Q: What is the starting design, and how does it sit on its target?

A: It is a minibinder against EspC, a type VII secretion protein from Actinoplanes.

Target: MNDQRLRLDPDDTLEGSRSLTAAGEDLTARRNHAGAEIAAATAASPWGRDEYGRSFERQYHPVEQQVLDAWRLIAAHVTDLGEAVAQSVHDNLATDADNAGRLRLHRSRS

Starting binder: LLKIIKSLKKTIISQFKKLINFLKRKVEHSKKSGNDKKIDAYIKLLKKSQSAEDTVQDKLDTIEKILEKIEQ

Predicted structure:
């Protein structure tokens, strides 16, 4: 495990970037699914519309919103990180292209 | 970047714990009241909330692994 580390390589890092973006999009899809299931579970006010049921909804709704908002924000952040990693790789590739324009022969290469 | 994700993970899991504990208390209260319809509704919502927490935990653990590889 400790000896199995990825070497930094543009293709591997771009794959990581794409995986991160996909994971963020999957988190968003999972949030939308969970939100729909929760909405379906609460839609008929199964706890009643009397004071007990209204008291539950007043306590429940803010907590649900905090969870769903935190979920939305971290999913967006993960997606944004994937895009930022991709941009960093492309910036490094532009720098590497500039360096490769300086032709040189190195003895350690065949 | 990994530090930020770990912090956000702790935050969302804490919010899920608050939600789940609230629902567990409502299940226990409903059992004492004997209202079978309310018990089933709270249990259904509790199970969906627990499933959502597990999903978030699993996905964030995977994301942490991706970030560990990138930041090395």
């Amino acid at each position: 495990m400790n000896d199995q580390r990825l070497r930094l390589d543009p293709d591997d890092t771009l794959e990581g970037s794409r995986s991160l973006t996909a994971a963020g999009e999957d988190l968003t899809a999972r949030r939308n699914h969970a939100g729909a299931e929760i909405a379906a579970a609460t839609a008929a006010s199964p706890w009643g519309r009397d004071e007990y049921g209204r008291s539950f909804e007043r306590q429940y709704h803010p907590v649900e919103q905090q969870v769903l908002d935190a979920w939305r924000l971290i999913a967006a952040h993960v997606t944004d990180l994937g895009e930022a990693v991709a941009q960093s790789v492309h910036d490094n590739l532009a720098t590497d292209a500039d360096n490769a324009g300086r032709l040189r022969l190195h003895r350690s290469r065949s | 970047l990994l530090k930020i994700i770990k912090s956000l993970k702790k935050t969302i899991i804490s919010q899920f714990k608050k939600l789940i504990n609230f629902l567990k208390r409502k299940v226990e209260h409903s059992k004492k009241s004997g209202n079978d319809k309310k018990i089933d509704a709270y249990i259904k919502l509790l199970k969906k909330s627990q499933s959502a927490e597990d999903t978030v935990q699993d996905k964030l653990d995977t994301i942490e692994k991706i970030l560990e590889k990138i930041e090395q």

All structures and outcomes here are computed, not measured. The binder lays two helices along a largely hydrophobic helical surface. Its first helix runs from target L81 past W71 to F56, and its second returns from target W47 toward L20. Each mutant is compared with the working design, the best so far.

Q: What do L45A, L67M and Q72R do together?

A: Predicted binding is greatly reduced. Originally, binder L45 nestles among target I38, T42, W47 and Y60, binder L67 meets target L20, and the terminal Q72 grazes target L8. The mutant has no reliable modelled placement. Alanine may leave a cavity, but no single mutation can be blamed.

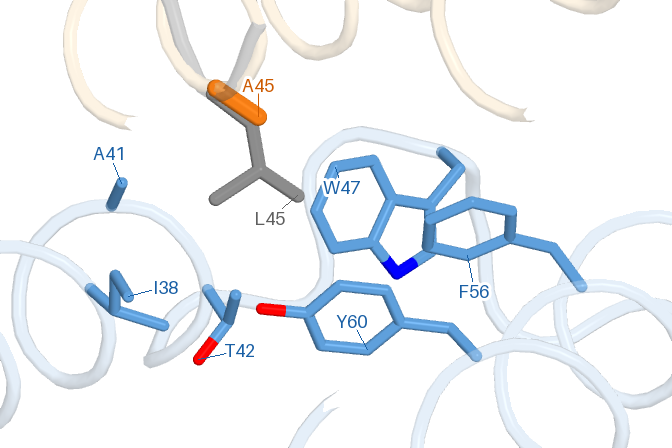
L45A near target I38, T42, W47 and Y60, overlaid on the earlier pose, with the old side chain gray, the new one orange and target residues blue. The close-ups each come from a single predicted structure, whose polar contacts are dashed; the text follows the consensus of the predictions, so the two can differ.

Q: What about S49Y?

A: Predicted binding is much stronger. The serine, in the second helix, has no consistent partner, whereas tyrosine reaches target I38 and Y60 and hydrogen-bonds to the latter. Its ring probably fills unused space. This becomes the working design.

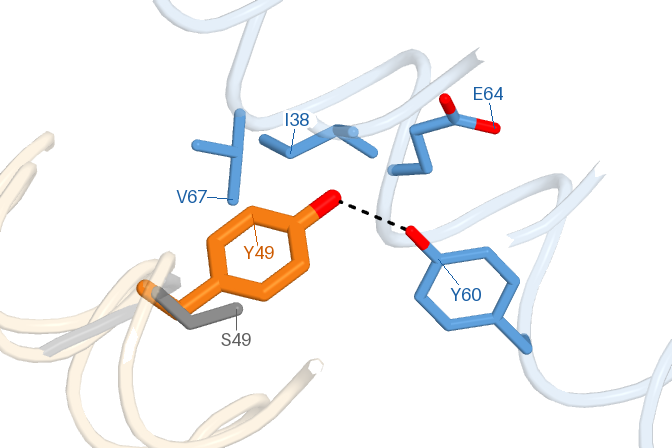
S49Y with target I38 and Y60.

Q: And T55P with K59R?

A: This mutant is predicted to bind worse. Proline touches target R30 as threonine did. Arginine keeps lysine's salt bridge to target D26 and its contact with L27, adds A23, and remains near the like-charged R30. These similar contacts explain little, though proline may strain the second helix.

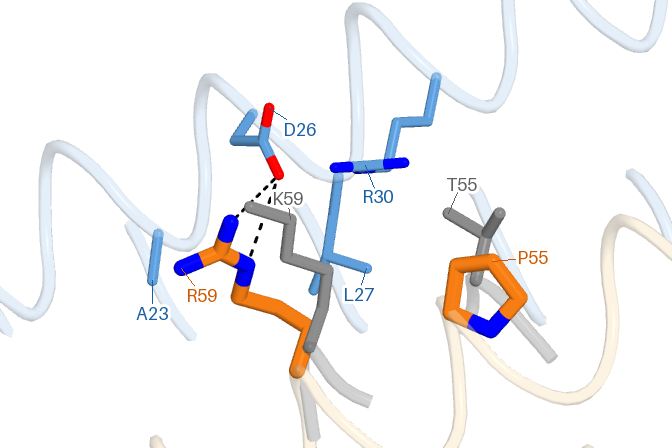
T55P and K59R with target A23, D26, L27 and R30.

Q: How does Y49F fare?

A: Predicted binding is weaker. The ring still rests against target I38 and Y60, but the hydrogen bond to Y60 goes with the hydroxyl, suggesting that tyrosine contributes more than bulk.

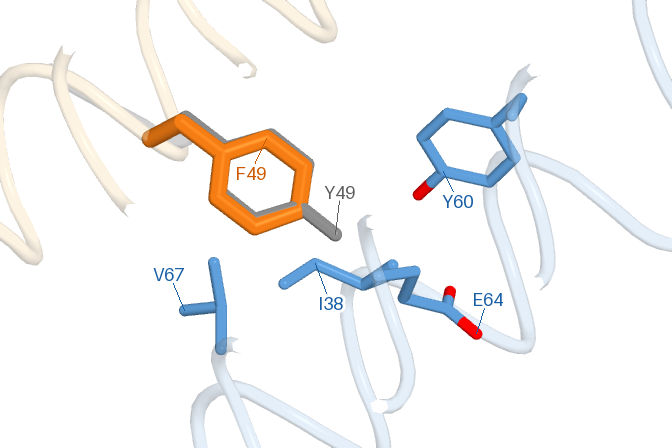
Y49F with target I38 and Y60.

Q: What happens with L45M and L67F?

A: The pair is predicted to destabilize the complex substantially. Methionine keeps target W47 and picks up I38, but loses leucine's contacts with T42 and Y60. Phenylalanine adds target L81 to L20. Binder K38 gains a salt bridge to target D50, while binder K48 leaves target E37. Methionine may fit its pocket poorly, although either mutation could be responsible.

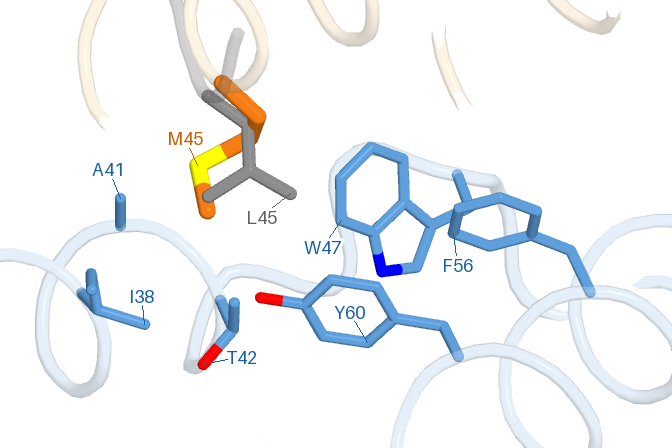
L45M with target I38, T42, W47 and Y60.

Q: What about F22W, L23Q and I66D?

A: Predicted binding is far weaker. In the first helix, tryptophan keeps phenylalanine's contacts with target F56, Q59 and Y60, adding a hydrogen bond to Q59. Glutamine, however, loses leucine's contact with target F56. In the second helix, aspartate only brushes target S19, where isoleucine also covered G16 and L20. Placing polar groups against hydrophobic patches is a plausible cause.

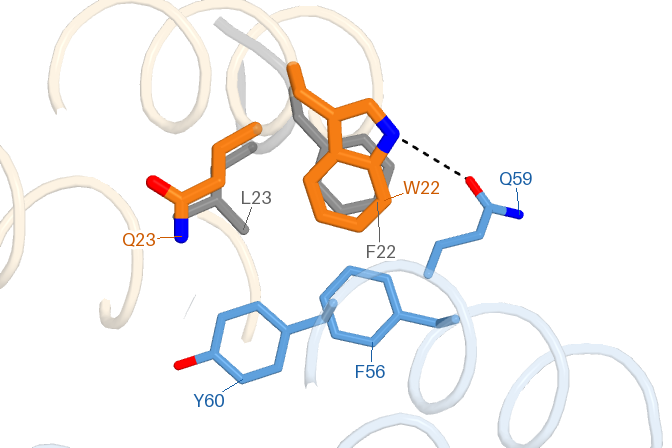
F22W and L23Q with target F56, Q59 and Y60.

Q: And I63F alone?

A: It is predicted to bind worse. Isoleucine, in the second helix, sits against target A23 and V78. Phenylalanine keeps V78 but trades A23 for L20 and L81, and binder L67 loses target L20. The ring may crowd its neighbour aside.

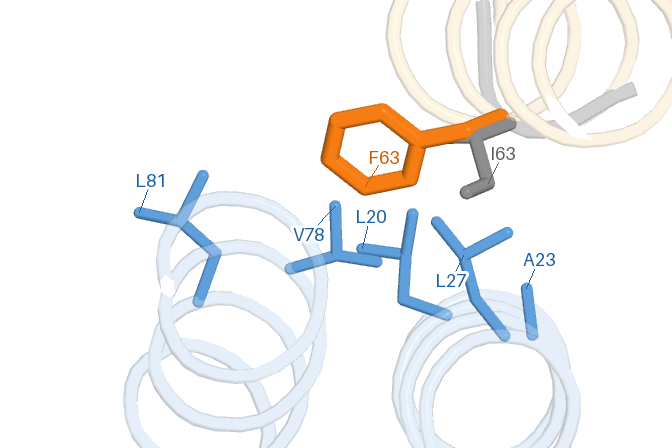
I63F with target L20, A23, V78 and L81.

Q: What do F16M, L45I and I66V give?

A: Predicted binding is reduced. Methionine meets target V67 and W71 as phenylalanine did, isoleucine retains leucine's partners and adds target A41, and valine keeps target G16 and L20 but loses S19. Side-chain shape may matter even when hydrophobicity is conserved, but the effects cannot be separated.

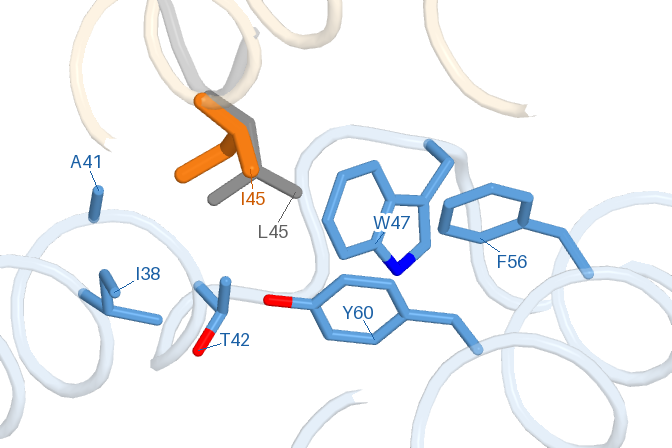
L45I with target A41, T42, W47 and Y60.

Q: How about F22T?

A: This mutation is predicted to destabilize the complex. Phenylalanine lies against target F56, Q59 and Y60, while threonine makes no lasting contact. It is probably too short to reach this aromatic patch.

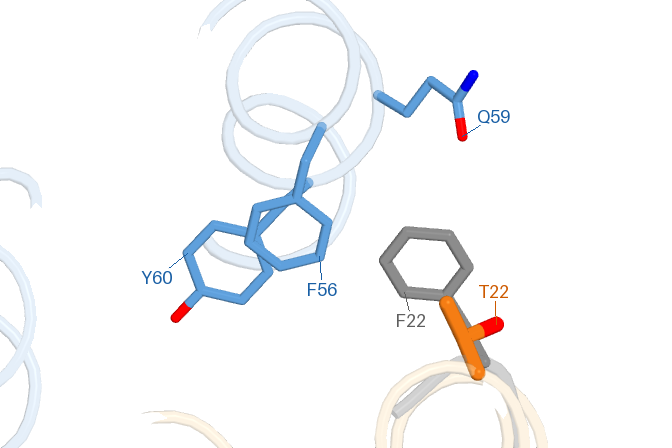
F22T with target F56, Q59 and Y60.

Q: What does I63Y do?

A: Predicted binding is sharply reduced. Tyrosine keeps target A23 but swaps V78 for L27, and binder L67 again loses target L20. Both aromatics seem too bulky here, and a hydroxyl in hydrophobic surroundings may add a further cost.

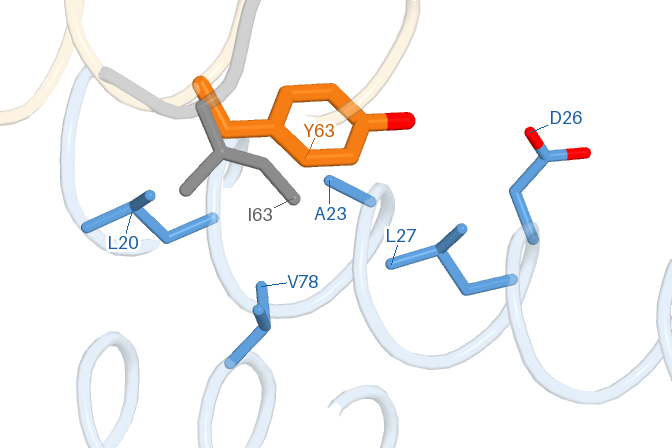
I63Y with target L20, A23, L27 and V78.

Q: And E71F?

A: Predicted binding is essentially unchanged. The glutamate, near the binder's end, has no regular partner. Phenylalanine reaches target Q4, L6 and V85, and binder I70 gains a backbone hydrogen bond with target R7. These peripheral contacts apparently add little, and the mutation is not kept.

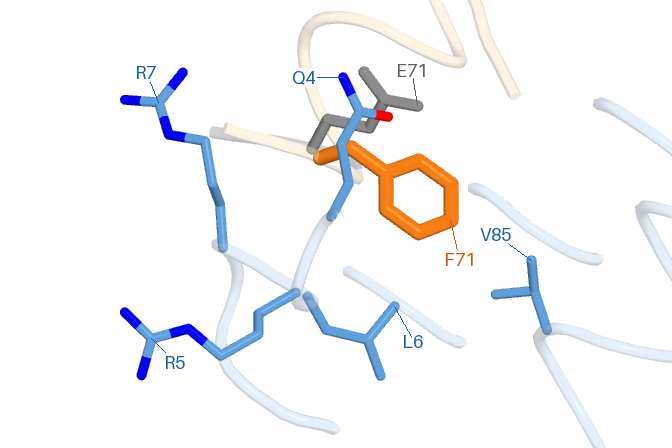
E71F with target Q4, L6, R7 and V85.

Q: What about L8K with T55A?

A: Predicted binding is improved. In the first helix, lysine lies against target I74 and H77 as leucine did, presumably using its hydrocarbon stem. Alanine retains only a faint version of threonine's contact with target R30. Binder Q15 also picks up target Q66, and binder K59 target A23. The contacts do not clearly explain the gain or apportion it, and both mutations join the working design.

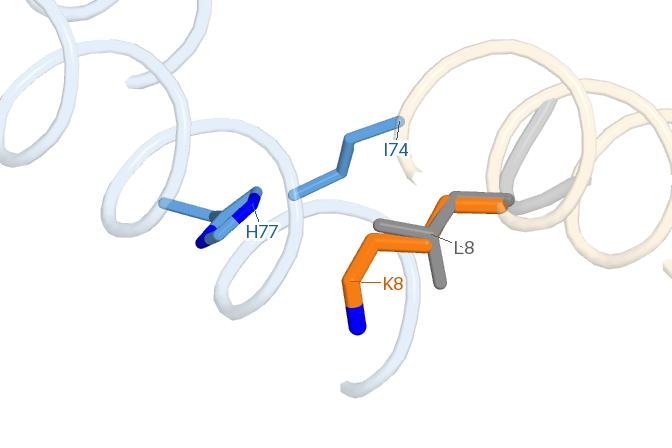
L8K with target I74 and H77.

Q: How do L1M, Q15F and A41G fare?

A: The mutant is predicted to bind better. Methionine, at the binder's tip, adds target V85 to L81. Phenylalanine extends glutamine's contact with target Q66 to V67 and A70. Glycine only skims target P46 and W47, which alanine rested on. Wider hydrophobic coverage may account for the gain, though no mutation is isolated. All three are carried forward.

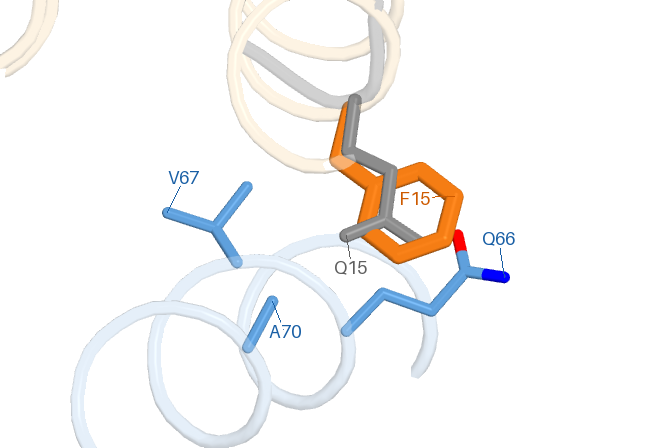
Q15F with target Q66, V67 and A70.

Q: What does I63V do?

A: Predicted binding is about the same. Valine keeps target V78 and gives up A23, suggesting that this site tolerates a slightly smaller side chain better than a ring. Isoleucine stays.

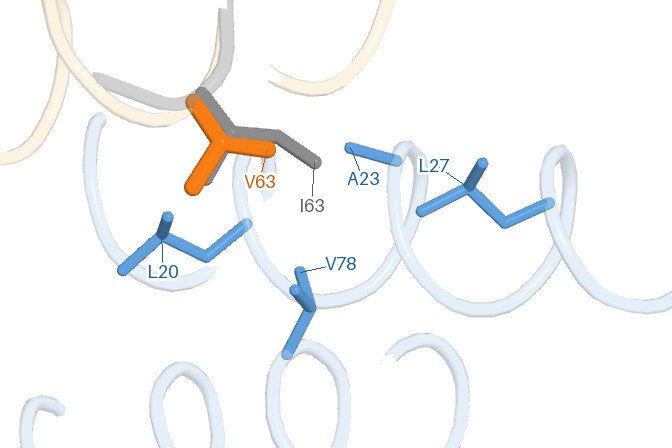
I63V with target A23 and V78.

Q: And I12L?

A: There is little change in predicted binding. Leucine keeps the first helix's contacts with target A70 and W71 and adds V67, while binder K18 gains a hydrogen bond to target Q66. Either side chain seems to fit, and the working design stands.

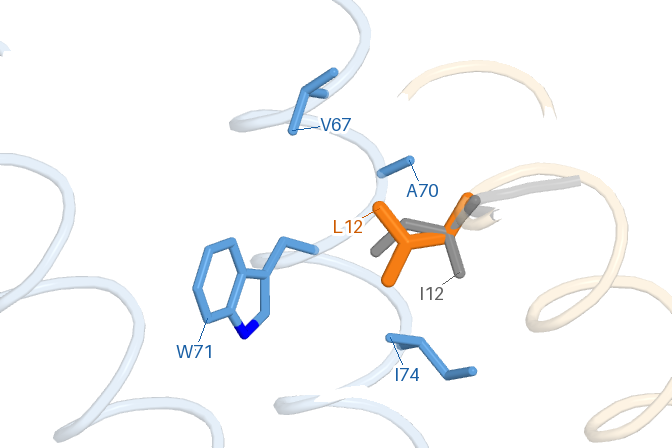
I12L with target V67, A70 and W71.

Q: What about I5F?

A: Predicted binding holds roughly steady. Phenylalanine exchanges isoleucine's contact with target L81 for I74 and V78. Binder L67 picks up target L81, while binder I4 loses target H77. Gains and losses may cancel, and the mutation is not adopted.

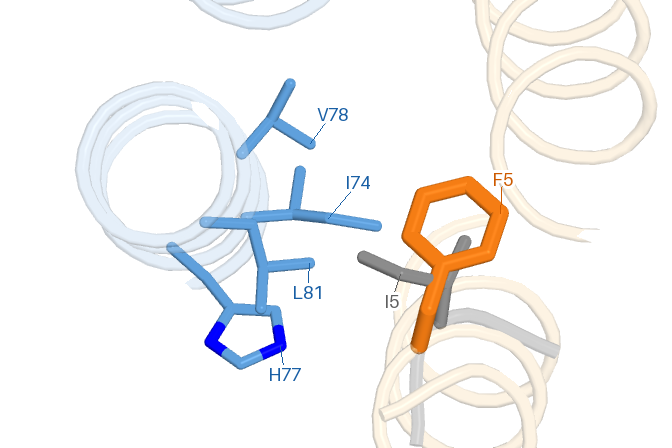
I5F with target I74, H77, V78 and L81.

Q: Which design comes out best?

A: The one carrying L1M, L8K, Q15F, A41G, S49Y and T55A. It is predicted to bind far better than the start, with a confidently modelled interface.

Final binder: MLKIIKSKKKTIISFFKKLINFLKRKVEHSKKSGNDKKIDGYIKLLKKYQSAEDAVQDKLDTIEKILEKIEQ

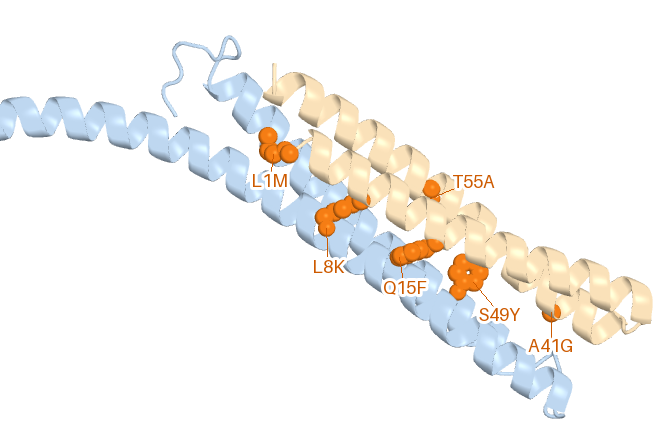
The final complex, with the target pale blue, the binder pale orange and side chains that differ from the start as orange spheres.

Q: What does this target want from a binder?

A: The predictions favor hydrophobic coverage along both helices. The clearest preferences are tyrosine at binder position 49, hydrogen-bonding to target Y60; a large ring at 22, against target F56 and Y60; and a compact aliphatic residue at 63, against target V78. Binder positions 5 and 12 accept alternative hydrophobic residues.

Evidence from combined mutations is less certain. It favors leucine at binder positions 23, 45 and 67, isoleucine at 66, and phenylalanine at 15 and 16, beside target V67. Binder K48 and K59 supply salt bridges to target E37 and D26.

The predictions argue against aromatics at binder position 63, a small polar residue at 22 and removing the hydroxyl at 49. More tentatively, they disfavor proline within the second helix and polar replacements at 23 and 66.